Tuning an antibody Fv against a Weissella confusa helix-turn-helix regulator

A lysine on one of the helices is the most distinctive residue of this site on the helix-turn-helix transcriptional regulator from Weissella confusa. In the starting antibody Fv, both chains reached it with acidic side chains, while hydrophobic residues lay against it.

The target sequence: MGLRELRKARRLTQRQVADRLGIPQNTLSRYESGKRNAVDFAHVYKLSKFYNVAPGEINPKYSDLEGK

The starting Fv: VH: EVQLVESGPALVKPTQTLTLTCSFSGFSLTTSYETISWIRQPPGKALEWLALIFWTRSFDYITYSSSLKTRLTISKDTSKSQVVLTMTNMDPVDTATYYCARDYFDPENQGFGFDLWGRGTLVTVSS VL: QPVLTQPPSASGTPGQRVTISCSGSSSKIDLLFISWYQQVPGTAPKLLIYGNNNRPSGVPDRFSGSKSATSASLAISGLQSEDEADYYCAAEDLSLTTPLVFGGGTKLTVL

A model of the two together, with the target as the first chain:
Amino acid sequence: MGLRELRKARRLTQRQVADRLGIPQNTLSRYESGKRNAVDFAHVYKLSKFYNVAPGEINPKYSDLEGK
Amino acid sequence: EVQLVESGPALVKPTQTLTLTCSFSGFSLTTSYETISWIRQPPGKALEWLALIFWTRSFDYITYSSSLKTRLTISKDTSKSQVVLTMTNMDPVDTATYYCARDYFDPENQGFGFDLWGRGTLVTVSS
Amino acid sequence: QPVLTQPPSASGTPGQRVTISCSGSSSKIDLLFISWYQQVPGTAPKLLIYGNNNRPSGVPDRFSGSKSATSASLAISGLQSEDEADYYCAAEDLSLTTPLVFGGGTKLTVL
């Protein structure tokens, strides 16, 4: 499930999530559209915690493939 | 038999640097969704979070309590299955039990929590 | 950094239901992930509830968590003498650099 779907499932606007996480709204929009991967790990960590999903679901670079 | 064990000095003099070690057994430190934190508790007082470290094979992510960050350093030694906390310029108000704890992500329920704690080590700072 | 407020004490008799509240002073609780910890004096804290309302394996189902827009609650039903302990809520406020905070704790006495 993508970032946009996670946000919409909670019935939140991009502004609400951006404000809650201290992430610029246009940065969040680019993460959701796929125009940019979330490479700043502070953002990956915050999104992982906020949506309650593993960091690898935010950005596959941070997947723990060794745990498979 | 998953365990965390804190070790370090029981007594430290004011101004000295405290070094604490958190040793792991029974689980791997390679997962990208586990975090190790240090948390302290002064006698009879509330828990206070100090620092966390999270790592992947590529890099480490570290954050500190903002009020204490100039005094704290956290690092890892994966070859020894250890995380180390250093706290400079100790003062009697820093007397506390120091815990390390794992913040484990539960993929089935998709939640985080400190599900594993060490038993704690009491550090007394006495002039 | 948000302050989590808990009552300093709570009490009940065996078999009763007791609730312990946790309220935020600077952030809406409804956007936080709340966890609850039990600490028997002289021991390390033990996780009771994570992600607002999930129980880890081995925690009895008489422990439950809930959250509203302004507060979180830990409920203990069928109160037992071994439930006498300190209880802490914890939260993450992800808008902050240091996102993690504990409440001040509640001492539960079983009468």
């Amino acid at each position: 499930m993508g970032l946009r779907e996670l946000r919409k499932a909670r019935r939140l606007t991009q502004r609400q999530v951006a404000d809650r996480l201290g992430i610029p709204q246009n940065t969040l929009s680019r993460y959701e559209s796929g125009k940019r991967n979330a490479v700043d790990f502070a953002h990956v960590y915050k999104l992982s915690k906020f949506y309650n999903v593993a960091p690898g679901e935010i950005n596959p670079k941070y997947s723990d493939l060794e745990g498979k | 038999e998953v365990q965390l064990v804190e070790s370090g000095p029981a007594l430290v003099k004011p101004t000295q640097t405290l070094t604490l070690t958190c040793s792991f057994s029974g689980f791997s430190l390679t997962t990208s969704y586990e975090t190790i934190s240090w948390i302290r508790q002064p006698p009879g007082k509330a828990l206070e979070w100090l620092a966390l470290i999270f790592w992947t094979r590529s890099f480490d992510y570290i954050t500190y309590s903002s009020s204490l960050k100039t005094r704290l350093t956290i690092s890892k030694d994966t070859s020894k299955s250890q995380v180390v906390l250093t706290m400079t310029n100790m003062d009697p108000v820093d007397t506390a039990t120091y815990y390390c704890a794992r913040d484990y992500f539960d993929p089935e329920n998709q939640g985080f929590g400190f599900d594993l704690w060490g038993r704690g080590t009491l550090v007394t700072v006495s002039s | 950094q948000p302050v989590l407020t808990q009552p300093p004490s709570a009490s009940g008799t065996p078999g009763q239901r007791v609730t312990i509240s946790c309220s935020g002073s600077s952030s809406k609780i409804d956007l936080l992930f709340i966890s609850w910890y039990q600490q028997v004096p002289g021991t390390a804290p033990k996780l009771l509830i994570y992600g607002n309302n999930n129980r880890p394996s081995g925690v009895p189902d008489r422990f439950s968590g809930s959250k509203s827009a302004t507060s979180a609650s830990l409920a203990i039903s069928g109160l037992q003498s071994e439930d006498e302990a300190d209880y802490y809520c914890a939260a993450e406020d992800l808008s902050l650099t240091t996102p993690l905070v504990f409440g001040g704790g509640t001492k539960l006495t079983v009468l």

All structures and outcomes here were computed, not measured, with each effect inferred by comparing predicted interfaces. Numbering runs sequentially along each chain and follows no antibody scheme.

That lysine, target K49, formed salt bridges with heavy-chain D103 and light-chain E92. The heavy-chain CDR-H2 loop covered target F41, Y45 and Y62, and the light chain met target R20 and L21. Each mutant was made from the best design so far, called the parent.

The first mutant was heavy-chain S32->T + light-chain L94->N. S32 in CDR-H1 only grazed target D64, whereas L94 in CDR-L3 packed against target L21, K49 and F50 and made a backbone hydrogen bond to target K46. Predicted binding was greatly reduced, and no reliable pose emerged. A polar amide probably suits that greasy patch poorly, although the two mutations cannot be separated.

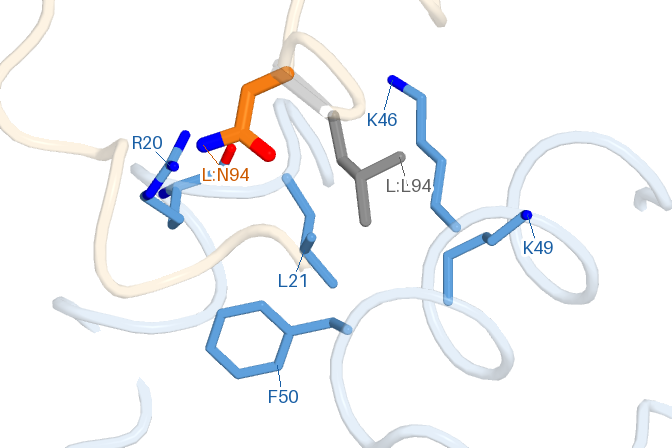
Light-chain L94->N is overlaid on the parent's pose, with the old side chain gray, the new one orange and target residues, including L21, K49 and F50, blue. Here and below, any dashes link polar atoms that lie close in one sampled model; some don't hold up in repeat predictions, and the text doesn't count them.

Heavy-chain Y33->E replaced a CDR-H1 ring that rested on target A54 and P55. The modelled interface deteriorated, and the Fv could not be placed with confidence. Alanine and proline offer a nonpolar surface, which likely gave a carboxylate nothing in return for shedding its water.

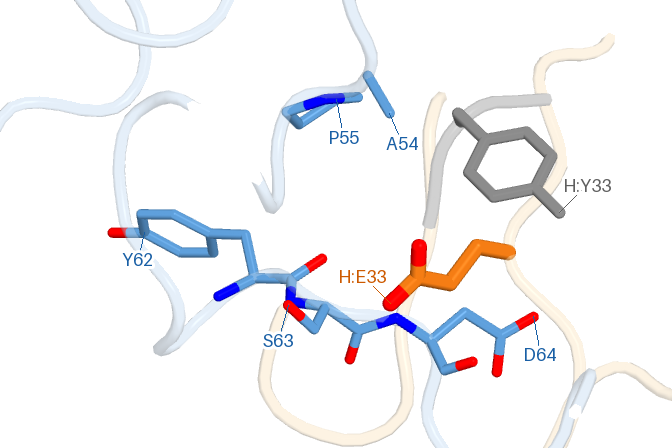
Heavy-chain Y33->E is overlaid on the parent's pose beside target A54, P55 and Y62.

Light-chain D93->Q changed a CDR-L3 residue with only marginal contact to target R20. Predicted binding fell sharply, leaving no trustworthy pose. So faint a contact does not explain the loss, though the aspartate may have shaped the loop or attracted the arginine from a distance.

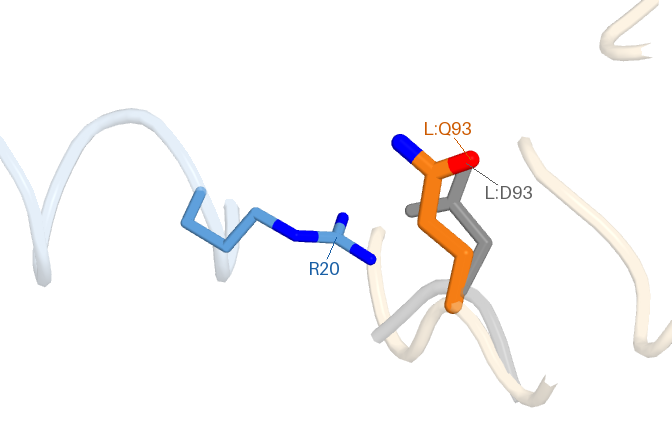
Light-chain D93->Q is shown with target R20.

Next came heavy-chain L52->F in CDR-H2, where the leucine just reached target Y45. Predicted binding improved, and this mutant became the parent. The phenylalanine packed against Y45, presumably because the larger ring spanned a gap. CDR-H3 contacts shifted too: heavy-chain F105 took over from heavy-chain F112 against target K49, and heavy-chain Q110 gained a hydrogen bond to the backbone of target F50.

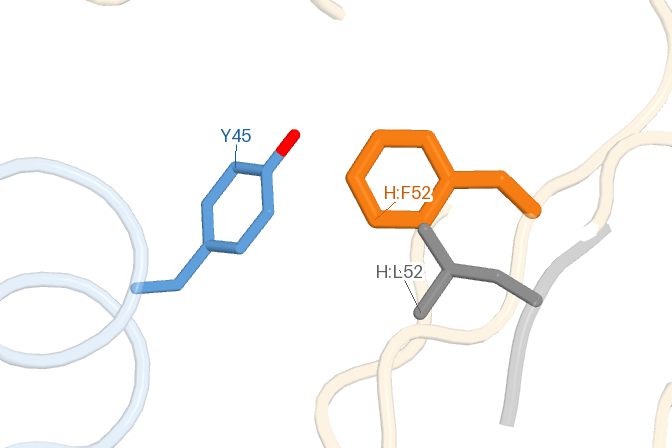
Heavy-chain L52->F is shown with target Y45.

Light-chain L31->R altered a CDR-L1 leucine that, in this parent, only brushed target R20. The modelled interface improved, so the arginine was carried forward. It packed against R20 despite bringing two positive charges close together. Arginines can stack through their flat guanidinium groups, and the added contact may have outweighed the repulsion.

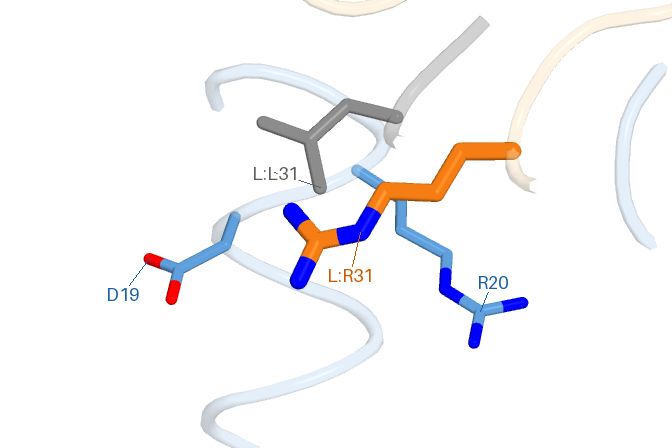
Light-chain L31->R appears next to target D19 and R20.

In heavy-chain D106->S + light-chain L94->Y, the CDR-H3 aspartate had lightly touched target N52. The leucine by now lay against target L21, K46 and K49, still with its backbone hydrogen bond to K46. The result was a large reduction in predicted binding, with no dependable pose. Tyrosine may be too bulky for the leucine's niche, but losing the aspartate could also have unsettled CDR-H3.

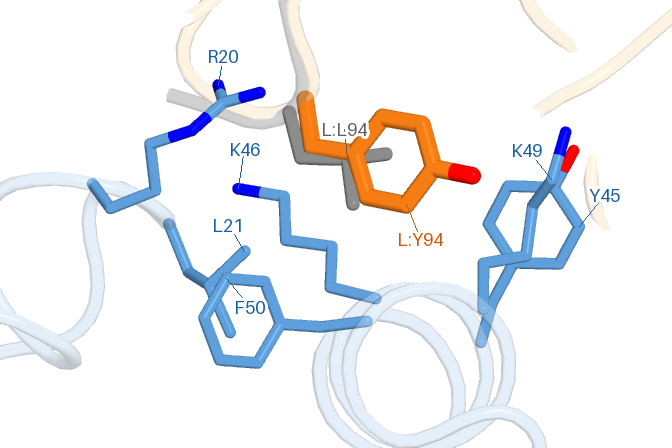
Light-chain L94->Y is shown among target L21, K46, K49 and F50.

Heavy-chain Y61->F + light-chain L94->R removed the hydroxyl from a CDR-H2 ring lying on target F41, A42 and Y45, and replaced the leucine next to target K46 and K49. The modelled interface deteriorated badly, and the complex had no well-defined arrangement. An arginine beside two lysines is a plausible cause, although the hydroxyl's contribution was never tested separately.

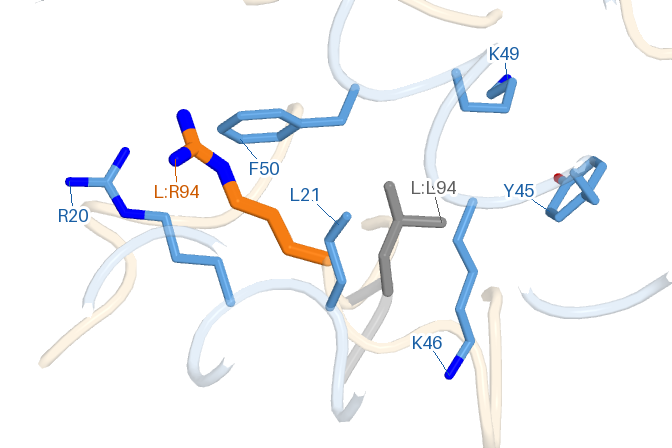
Light-chain L94->R is overlaid on the parent's pose near target L21, K46 and K49.

Light-chain D93->K reversed the charge of the aspartate at the edge of target R20. Predicted binding was much reduced, and no new contacts could be assigned reliably. Repulsion alone seems insufficient, since neutral glutamine had also been costly. Both results suggest that the aspartate itself supplied something, perhaps its negative charge or support for the loop.

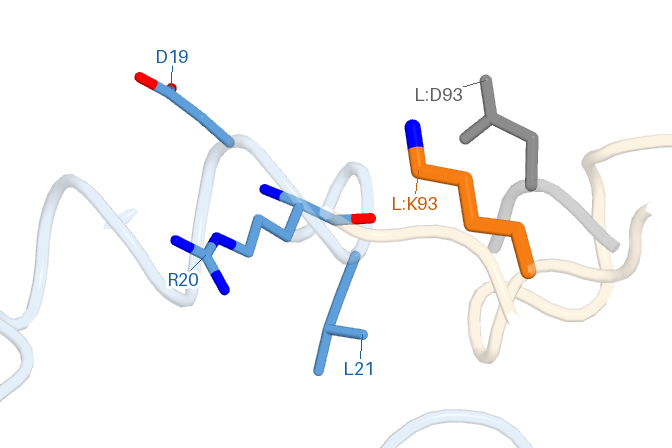
Light-chain D93->K is overlaid on the parent's pose by target D19, R20 and L21.

Heavy-chain Y33->M + light-chain L94->T exchanged the ring on target A54 and P55 and the leucine on target L21, K46 and K49. A steep drop in predicted binding followed, without a credible pose. Threonine is shorter and more polar than leucine, and methionine lacks a flat face, so packing may have suffered at either place.

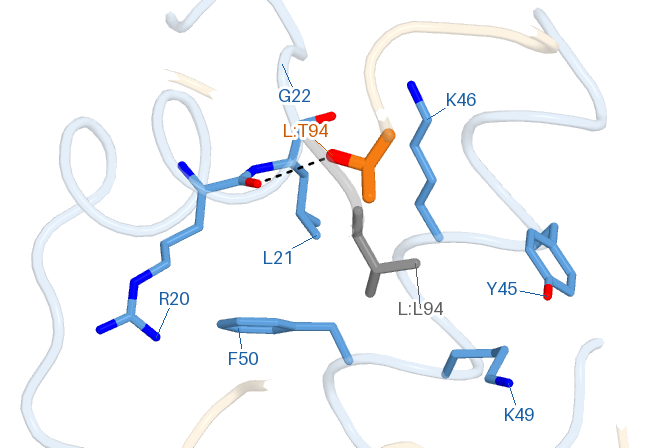
Light-chain L94->T is drawn with target L21, K46, K49 and F50.

Heavy-chain F54->Y + heavy-chain G111->S involved a CDR-H2 phenylalanine against target Y45 and P55 and a CDR-H3 glycine with no consistent target contact. The modelled interface deteriorated markedly. The tyrosine kept Y45 but lost P55, the serine found no steady partner, and light-chain L94 lost its packing against target K49. The new hydroxyl may have displaced the ring, or CDR-H3 may have needed glycine's flexibility.

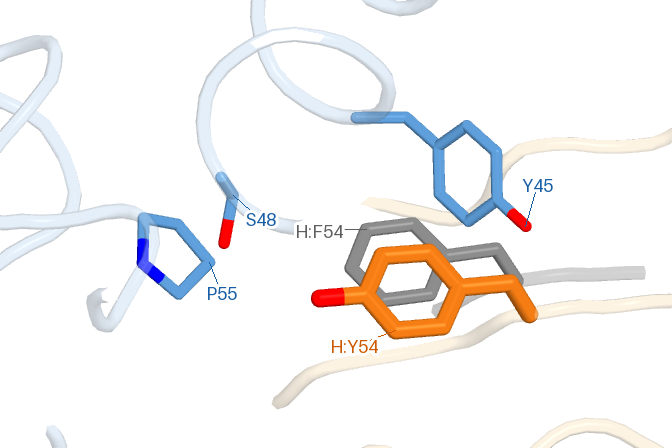
Heavy-chain F54->Y is shown beside target Y45, S48 and P55.

Heavy-chain F59->K changed a CDR-H2 ring nestled among target F41, V44 and Y62. Predicted binding dropped far below the parent's, and the Fv's placement became uncertain. This hydrophobic cluster was probably a poor home for a charged, flexible side chain.

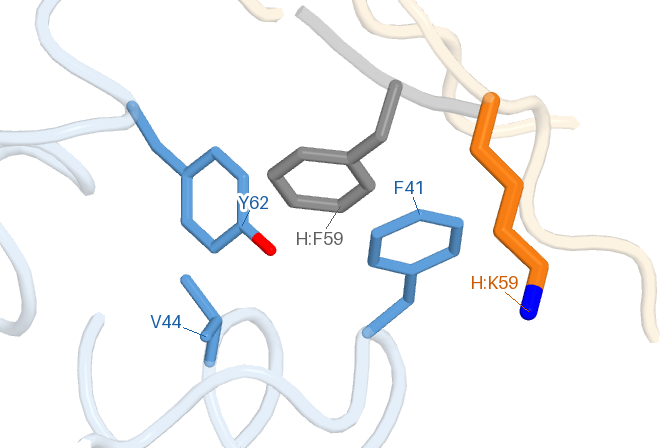
Heavy-chain F59->K is overlaid on the parent's pose among target F41, V44 and Y62.

The next mutant was heavy-chain R57->K + light-chain L94->S. In the parent, the CDR-H2 arginine only skimmed target D64 and E66, while the leucine sat on target L21, K46 and K49. Predicted binding was severely reduced, with no convincing pose. Lysine preserves the charge, which makes the small, polar serine the likelier culprit, though the pairing leaves that open.

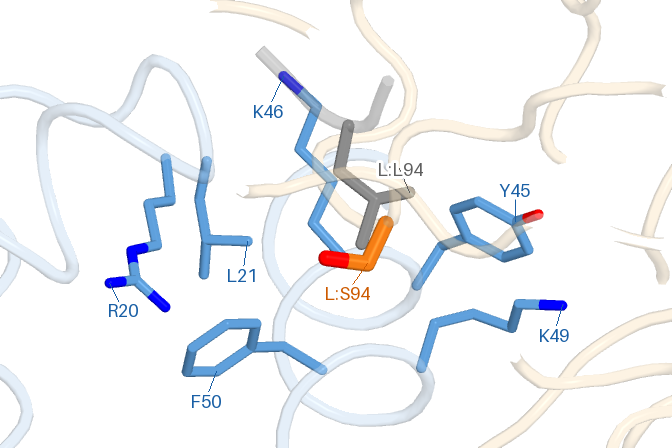
Light-chain L94->S is overlaid on the parent's pose with target L21, K46 and K49.

Heavy-chain P107->L + light-chain S95->H replaced a CDR-H3 proline that scarcely met target N52 and a CDR-L3 serine whose backbone hydrogen-bonded to that of target R20. The modelled interface deteriorated greatly, and its geometry could not be trusted. Histidine may have crowded the close approach of the backbones, but an effect of the leucine on CDR-H3 cannot be excluded.

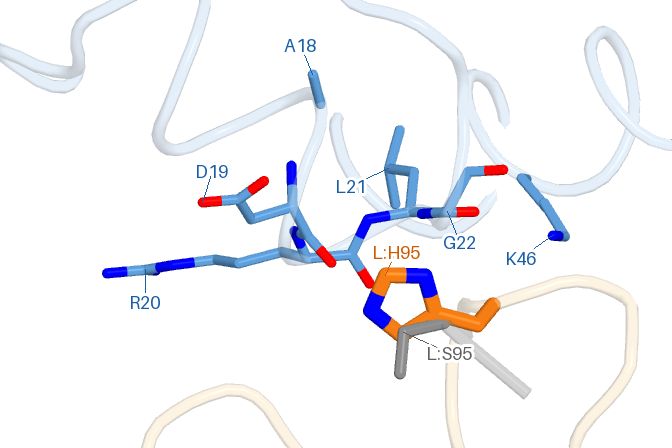
Light-chain S95->H is overlaid on the parent's pose near target R20, L21 and G22.

Heavy-chain F59->Y added a hydroxyl to the ring contacting target F41, V44 and Y62. This reduced predicted binding by a wide margin. The tyrosine retained only F41, and heavy-chain S58 came off target Y62, although heavy-chain T56 picked up target L65. Together with the lysine result, this suggests that the cluster tolerates little polarity, even on an aromatic ring.

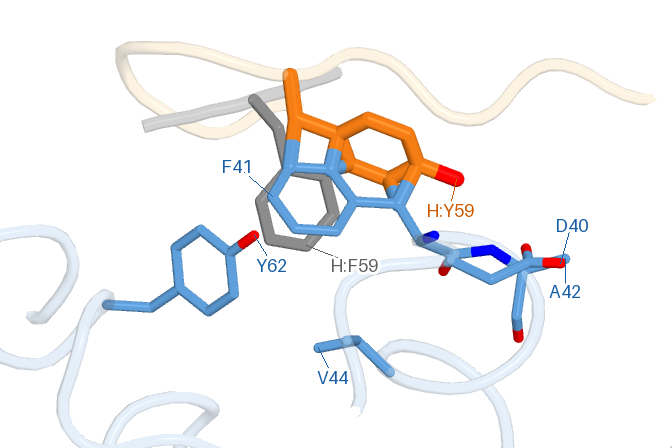
Heavy-chain F59->Y is shown with target F41, V44 and Y62.

Heavy-chain S58->M + heavy-chain P107->W changed the CDR-H2 serine resting on target Y62 and the proline at the fringe of target N52. Predicted binding was improved, and both mutations passed into the parent. The methionine contacted target Y62 and L65, the tryptophan packed against N52 and made a backbone hydrogen bond to it, and heavy-chain T56 also reached L65. Both larger side chains plausibly covered more surface, and neither can take the credit alone.

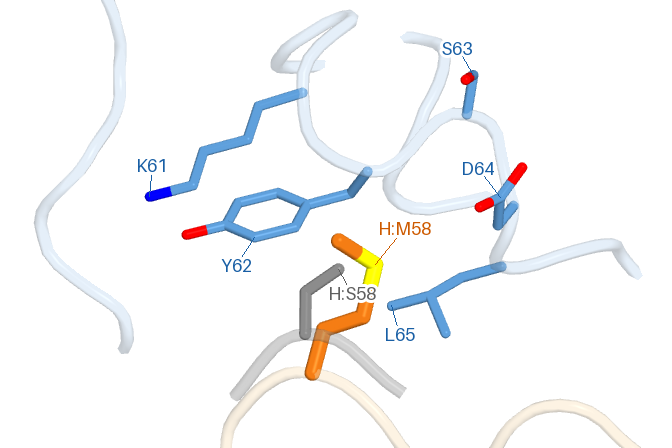
Heavy-chain S58->M appears alongside target Y62, D64 and L65.

Heavy-chain N109->K altered a CDR-H3 residue with a backbone hydrogen bond to target N52. Predicted binding was essentially unchanged, and the parent was kept. The lysine made only glancing contact with N52, so that hydrogen bond apparently contributed little.

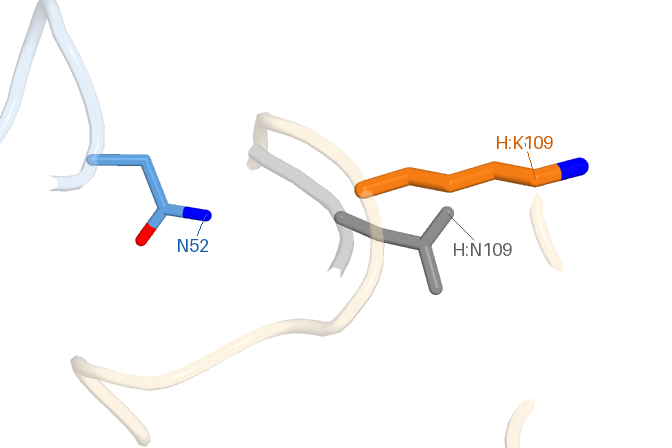
Heavy-chain N109->K is shown with target N52.

Light-chain S95->T added a methyl group to the serine that lay against target R20 and bonded to it backbone to backbone. The modelled interface deteriorated sharply. Threonine touched target R20, L21 and G22, and heavy-chain F112 regained target K49, but the backbone bond disappeared, as did the one from heavy-chain R57 to the backbone of target D64. The branched side chain probably disturbed a close fit that extra packing could not replace.

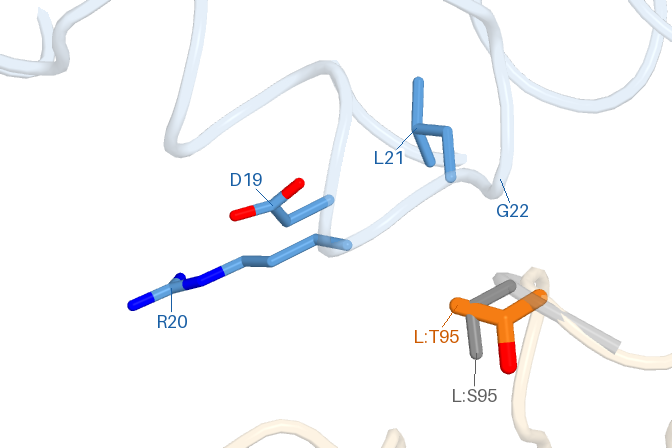
Light-chain S95->T is drawn beside target R20, L21 and G22.

The best design overall carried heavy-chain L52->F + S58->M + P107->W and light-chain L31->R. Its predicted binding was greatly improved over the start, and its interface was modelled with moderate confidence.

The final Fv: VH: EVQLVESGPALVKPTQTLTLTCSFSGFSLTTSYETISWIRQPPGKALEWLAFIFWTRMFDYITYSSSLKTRLTISKDTSKSQVVLTMTNMDPVDTATYYCARDYFDWENQGFGFDLWGRGTLVTVSS VL: QPVLTQPPSASGTPGQRVTISCSGSSSKIDRLFISWYQQVPGTAPKLLIYGNNNRPSGVPDRFSGSKSATSASLAISGLQSEDEADYYCAAEDLSLTTPLVFGGGTKLTVL

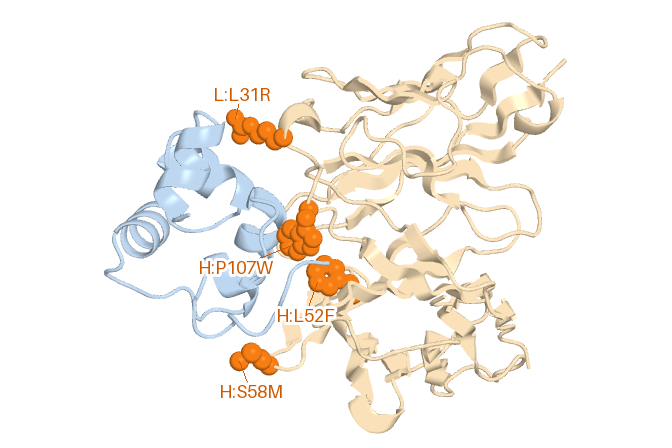
The whole final complex is shown with the target pale blue, the binder pale orange and the side chains that differ from the start as orange spheres.

For this target, the predictions favored a hydrophobic, largely aromatic CDR-H2: heavy-chain F52, F54 and Y61 around target Y45, and heavy-chain F59 among target F41, V44 and Y62. Heavy-chain Y33 supplied a ring for target P55. Larger side chains at heavy-chain 58 and 107 were favored as a pair, covering target L65 and N52. Heavy-chain D103 and light-chain E92 still formed their salt bridges to target K49, though neither was varied.

On the light chain, the predictions favored arginine at 31, aspartate at 93 and a small serine at 95 for the backbone bond to target R20. Leucine at 94 also looked worth keeping, with the caveat that its replacements were all more polar and always came with a second mutation. The changes to avoid, by these predictions, were charge or a hydroxyl at heavy-chain 59, an acid at heavy-chain 33, loss of light-chain D93 and extra bulk at light-chain 95.